# Fitting a minibinder to a greasy, acidic patch on a response regulator

Oily side chains favor burial, while charged ones resist leaving water unless they find a polar partner. The site in this run, on a DNA-binding response regulator from Bacteroidota, mixed the two: leucines, isoleucines, phenylalanines and prolines lay beside several acidic residues. A binder had to accommodate both kinds of chemistry at close quarters.

Target sequence: MKCLIVDDDPLICDLLFFFCEKIQEITSVTKTESGFEAVNLISETNYDIIFLDFNLPDITGKELLNIISQSTAVVMVTSHKEFALDSYNYNQIVDYLVKPIDFSLFFRGFQKAKSFNENNKQTSSAKIFIKDSNKFVHIDLTEVHFFKSEGNYISVVFENKKILTLMSMKDLELKLPQQFQRVHRSYIINLNAIDVIDSNSIKIGQNEIPISQSYEKVLHQKIHFLN

Starting design, a helical minibinder of 93 residues: GLLERMLEILEELSELDLDIDEEFVINAFMRYVRDSMRRERRGEIDYERIIRIAETIIEYLEFYIEKRGENDPDFIRLLRRLERELEEFERER

The binder's second and third helices faced the target's helical stretch from Pro10 to Lys22 and nearby loops, including Lys99 to Asp102. At each step, a script made one or more replacements in the parent, the best design so far. All structures and binding effects here were predicted by computation, not measured.

## Step 1: R31M

For the R31M variant, the predicted strength of binding shrank. The binder's Arg31, on helix 2, had formed salt bridges with the target's Asp14 and Glu21 while lying against Phe18. Methionine kept the Phe18 contact but had no charge to offer the acids, which probably explained the loss. Arg31 stayed.

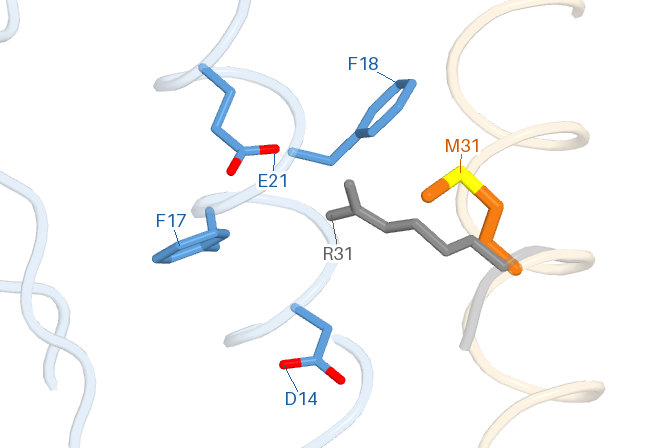
R31M near the target's Asp14, Phe17, Phe18 and Glu21, with the old side chain in gray, the new one in orange and target residues in blue. Here and below, any dashes link polar atoms that lie close in one sampled model; the text counts only contacts that most of the models share.

## Step 2: I20E, D35E and R52M

Together, I20E, D35E and R52M pushed predicted binding upward. On helix 3, Arg52 had made a salt bridge and a backbone hydrogen bond with the target's Asp8. Met52 instead rested against the target's Asp9 and Pro10, whose ring suits a nonpolar neighbor. Binder positions 20 and 35 had no lasting target contact before or after. Trading charge for packing may have helped, but no replacement was tested alone. All three were carried forward.

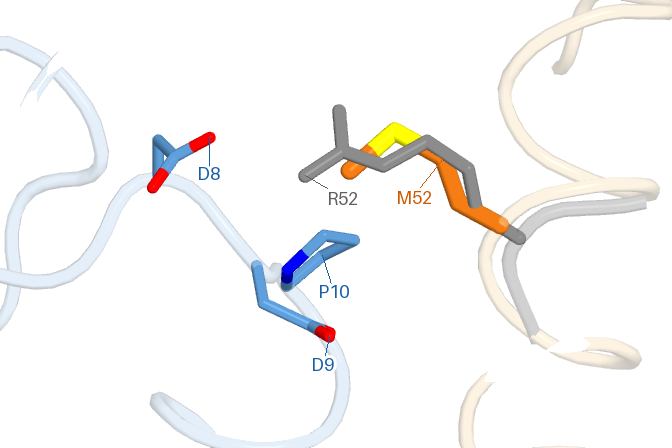
R52M beside the target's Asp8, Asp9 and Pro10.

## Step 3: D21T

Predicted affinity after D21T stood above that of the parent. Asp21, on helix 2, had hydrogen-bonded to the target's Ser104, but also held its negative charge close to Asp102. With neutral threonine the binder shifted, and Thr21 met the target's Phe19.

The binder's Phe24 left the target's Phe103, while Glu20, from the previous step, now lay against Phe18 and paired with Lys22. Relief of repulsion and the new seating both plausibly contributed. This design became the parent.

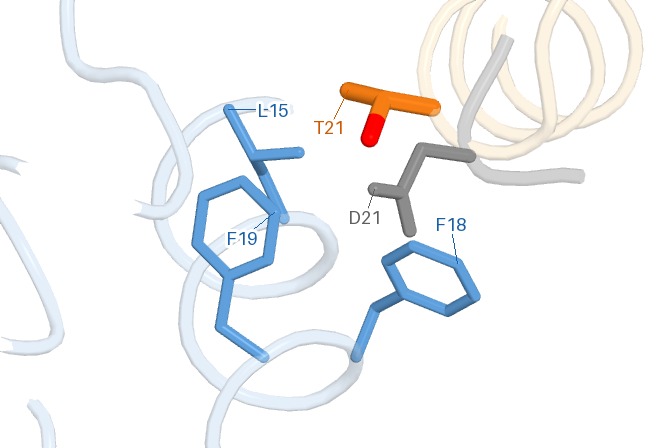
D21T near the target's Leu15, Phe18 and Phe19, with the old binder overlaid on the new pose.

## Step 4: F63L

Here F63L was examined, and modelled binding was greatly diminished by it. Phe63, on helix 3, had covered the target's Pro100 and Asp102, whereas leucine reached only Pro100. Along the same helix, Ile53 and Thr56 lost packing contacts and Tyr64 lost a hydrogen bond. The broad ring seemed to seat the helix in a way the smaller side chain could not, and Phe63 was retained.

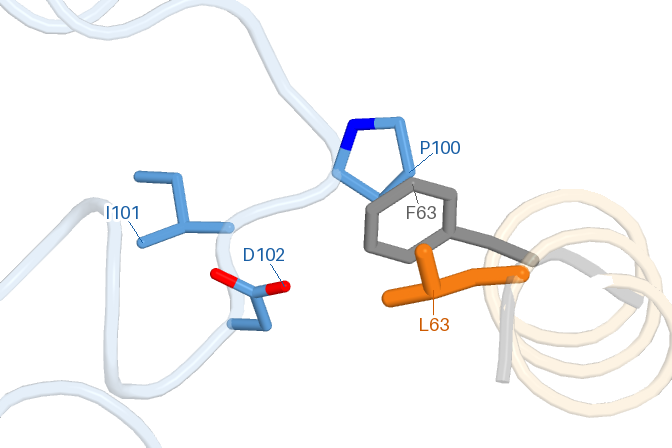
F63L next to the target's Pro100, Ile101 and Asp102.

## Step 5: F24Y, A28R and Y64R

For the variant with F24Y, A28R and Y64R, computed binding strength fell sharply. Tyr24 added a hydrogen bond to the backbone of the target's Asp14 but gave up Phe24's contact with Leu15. Ala28 had only grazed the target's Leu11; Arg28 paired with Asp14 but approached the like-charged target Lys31. Arg64 lost the tyrosine's contacts with Ile101 and Asp102, and the binder's Tyr60 slipped off Ile12 and Pro100. The new polar contacts apparently could not offset these costs, and the set was dropped.

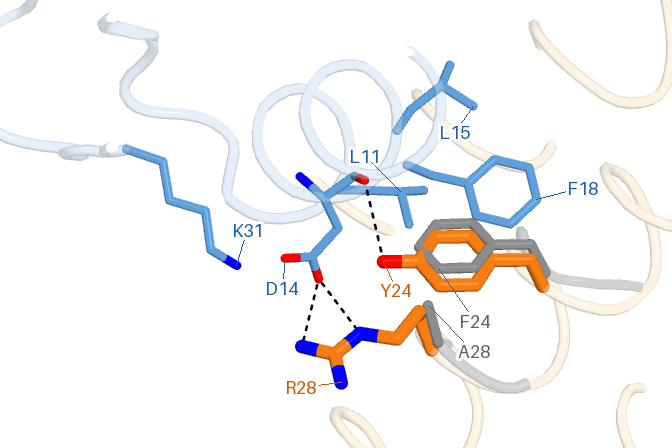
F24Y and A28R among the target's Leu11, Asp14, Leu15, Phe18 and Lys31.

## Step 6: I53L, E59T and Y60N

In combination, I53L, E59T and Y60N drove predicted binding far downward. In the parent, Ile53 touched the target's Pro10 and Glu59 touched Pro100. Tyr60 spanned Ile12, Leu15, Pro100 and Ile101, and hydrogen-bonded to the Ile101 backbone. Small, polar asparagine seemed ill suited to that greasy space, but the variant had no reliable placement from which to assign blame. The parent stood.

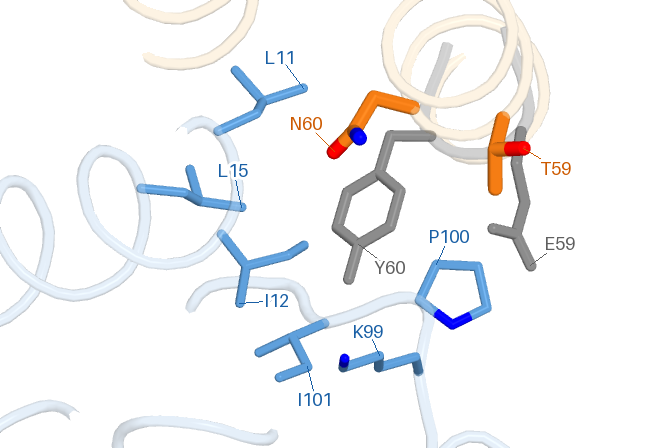
Y60N and E59T, overlaid on the parent's pose, near the target's Ile12, Leu15, Pro100 and Ile101.

## Step 7: Y60M, Y64L and K67A

Expected affinity after Y60M, Y64L and K67A stood below the parent's. These helix 3 replacements removed both tyrosines' hydrogen bonds to the target's Ile101 backbone, along with Lys67's salt bridge to Asp102. The binder adopted another pose, with Met60 and Leu64 on the target's Phe18 and Ala67 out of steady contact. Without polar groups to fix its position, the helix may have settled for a different oily surface. None was kept.

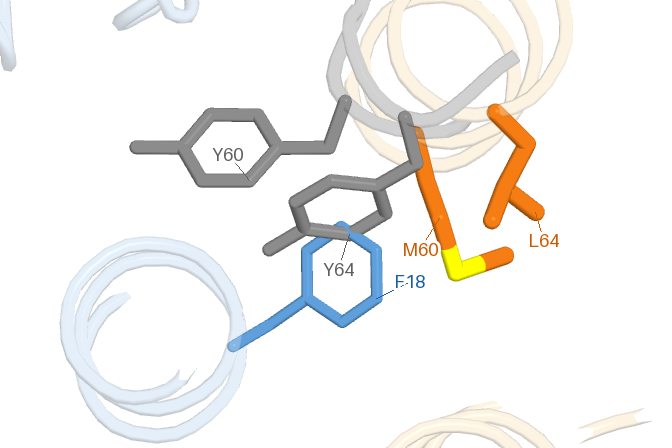
Y60M and Y64L by the target's Phe18, with the old binder overlaid on the new pose.

## Step 8: R31Q, Y32D and Y64V

This step examined R31Q, Y32D and Y64V, which greatly weakened modelled binding. Tyr32, on helix 2, had lain against the target's Pro10 and Leu11, hydrogen-bonding to Asp14 and the Pro10 backbone. In a changed pose, Asp32 bonded to Ser104 beside the like-charged Asp102, echoing the arrangement removed in step 3. Gln31 and Val64 made no steady contact, though Arg31 had by then only brushed Asp14. Losing the Tyr32 ring was a plausible contributor, and the variant was discarded.

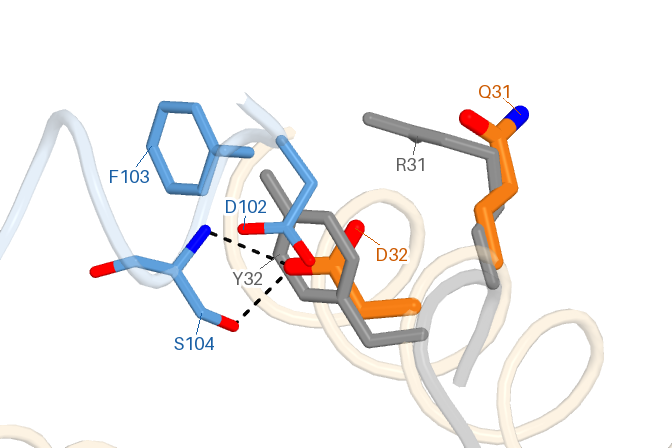
Y32D and R31Q with the target's Asp102, Phe103 and Ser104, the old binder overlaid on the new pose.

## Step 9: E59G

For the E59G variant, predicted binding strength dropped steeply, and no trustworthy pose emerged. Glu59 had only leaned on the target's Pro100, a contact that hardly explained so large an effect. Glycine's flexibility tends to destabilize helices, so it may have loosened helix 3 right beside Tyr60. The parent was unchanged.

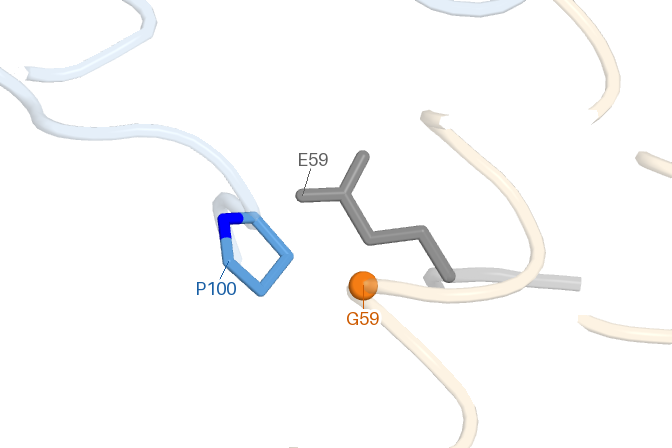
E59G next to the target's Pro100.

## Step 10: Y32Q, M37I and Y60S

Taken together, Y32Q, M37I and Y60S sent computed binding far downward, leaving the binder's position uncertain. Met37 had no regular target contact, but Tyr32 had covered the target's Pro10 and Leu11, and Tyr60 the patch around Ile12 and Pro100. Glutamine and serine can form hydrogen bonds, but probably could not replace the rings' nonpolar surface. All three were rejected.

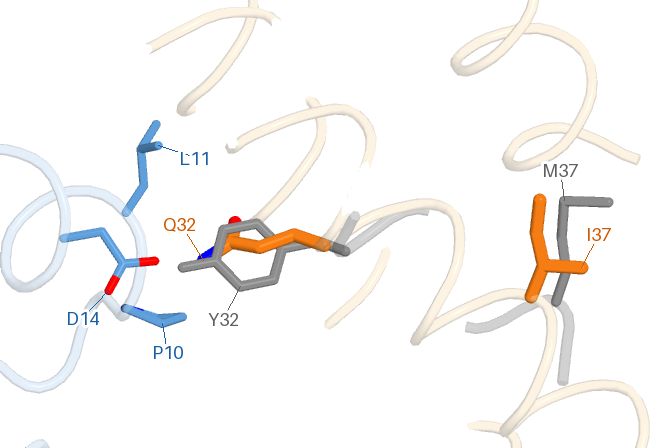
Y32Q and M37I, overlaid on the parent's pose, with the target's Pro10, Leu11 and Asp14.

## Step 11: Y32L, I57V and Y60R

Predicted affinity after Y32L, I57V and Y60R stood far below the parent's, without a dependable pose. Leucine lacked the hydroxyl that Tyr32 had offered the target, and valine shortened a side chain that had touched the target's Leu11. Arginine brought a charge to a position that had faced Ile12 and Leu15. Any of these could have hurt, and none went forward.

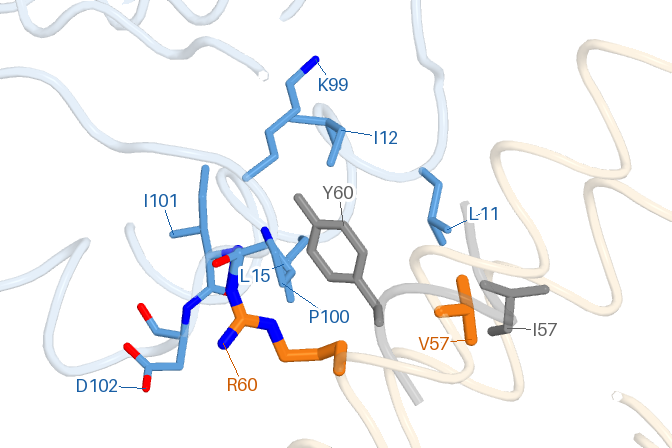
Y60R and I57V with the target's Leu11, Ile12, Leu15, Pro100 and Ile101.

## Step 12: E20W, Y60F and F63N

Here E20W, Y60F and F63N were examined. Modelled binding was severely reduced, and no convincing complex formed. Tryptophan could not repeat Glu20's salt bridge to the target's Lys22, Phe60 lacked the hydroxyl for bonding to Ile101, and Asn63 removed the ring over Pro100. Since changing Phe63 alone had been costly, this result could not show whether Tyr60's hydroxyl mattered. The parent remained.

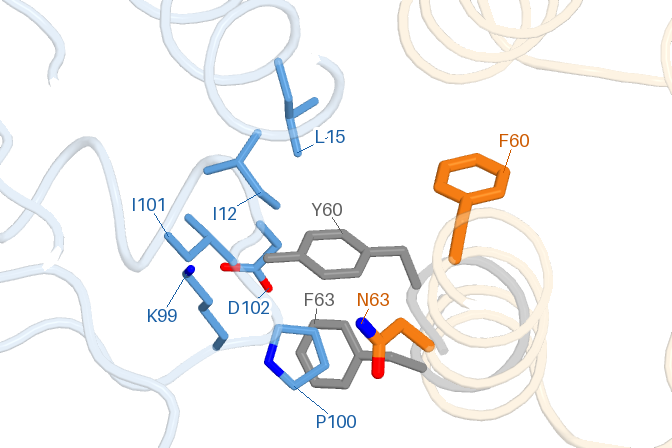
Y60F and F63N, overlaid on the parent's pose, near the target's Ile12, Leu15, Pro100, Ile101 and Asp102.

## Step 13: K67Y

For the K67Y variant, the expected strength of binding plunged, and the binder could not be placed reliably. Lys67, on helix 3, had formed a salt bridge with the target's Asp102. A bulky, neutral ring could not supply that pairing, suggesting that this acid favored a flexible, positive partner. Lys67 stayed.

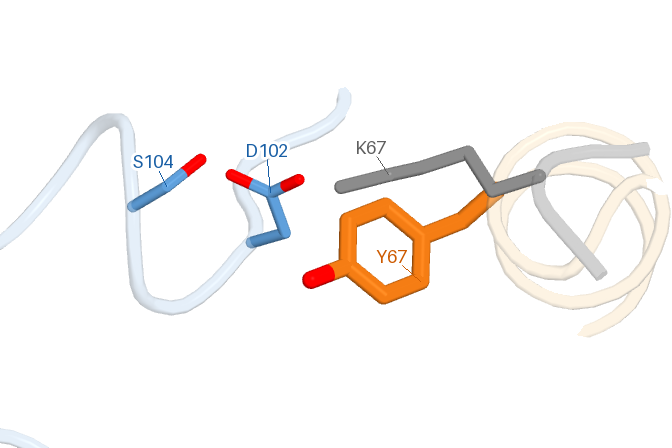
K67Y, overlaid on the parent's pose, beside the target's Asp102 and Ser104.

## Step 14: L10V, I57F and E59D

Jointly, L10V, I57F and E59D pushed predicted binding upward. Phe57 met the target's Leu11, as isoleucine had, but with a larger side chain. The shorter Asp59 only skimmed Pro100, and binder position 10, on helix 1, stayed off the interface. The binder's Tyr32 traded packing on Leu11 for packing on Asp14. Fuller coverage of Leu11 by Phe57 might have helped, though the contacts did not settle the cause. All three were adopted.

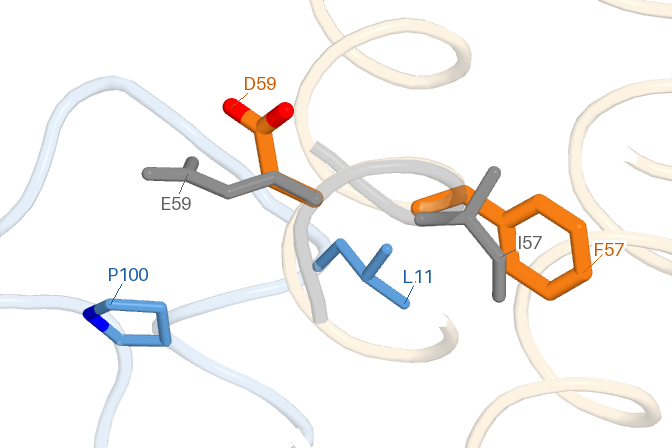
I57F and E59D with the target's Leu11 and Pro100.

## Step 15: Y64F

Predicted affinity after Y64F stood about level with the parent's. Phe64 lost the tyrosine's hydrogen bond to the target's Ile101 backbone and its contact with Asp102, while the binder's Val25 gained a contact with Leu15. Either that gain compensated or the hydroxyl had contributed little. Tyr64 was kept.

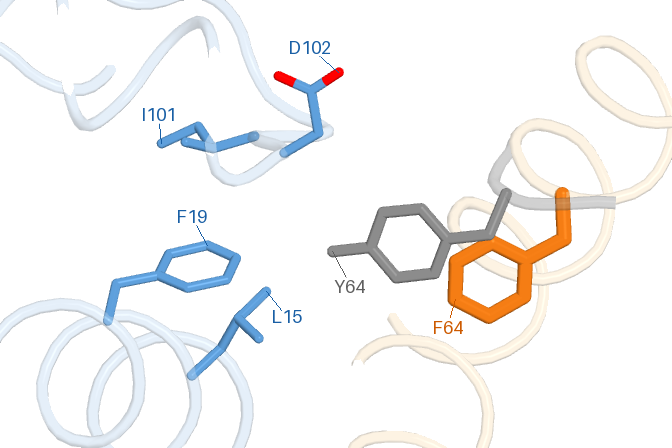
Y64F near the target's Leu15, Phe19, Ile101 and Asp102.

## The final design

The best design came from step 14 and carried L10V, I20E, D21T, D35E, R52M, I57F and E59D. It was predicted to bind far better than the starting design, with a confidently modelled interface.

Final sequence: GLLERMLEIVEELSELDLDETEEFVINAFMRYVRESMRRERRGEIDYERIIMIAETFIDYLEFYIEKRGENDPDFIRLLRRLERELEEFERER

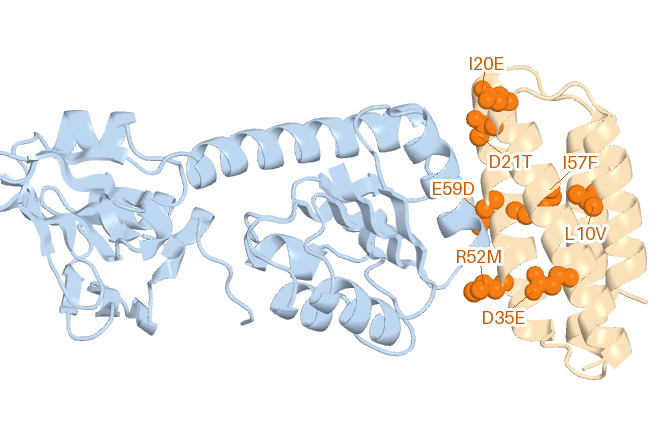
The final complex, with the target in pale blue, the binder in pale orange and side chains that differ from the start as orange spheres.

## What this target wants from a binder

The predictions favored aromatic rings over the target's nonpolar surface: binder Phe24 on Leu15 and Phe18, Tyr32 on Pro10, Phe57 on Leu11, Tyr60 between Ile12 and Ile101, and Phe63 on Pro100. Only Phe63 was tested alone, though every combination replacing Tyr32 or Tyr60 fared worse. Position 64 accepted either tyrosine or phenylalanine.

Around those rings, the models favored positive binder residues facing target acids, notably Lys67 at Asp102 and Arg31 at Asp14, and neutral threonine at position 21. The best design also paired its Glu20 with the target's Lys22 and laid Met52 against Asp9.

The predictions argued against placing an acid beside the target's Asp102, putting glycine at binder position 59, or exchanging the central rings for smaller or charged side chains.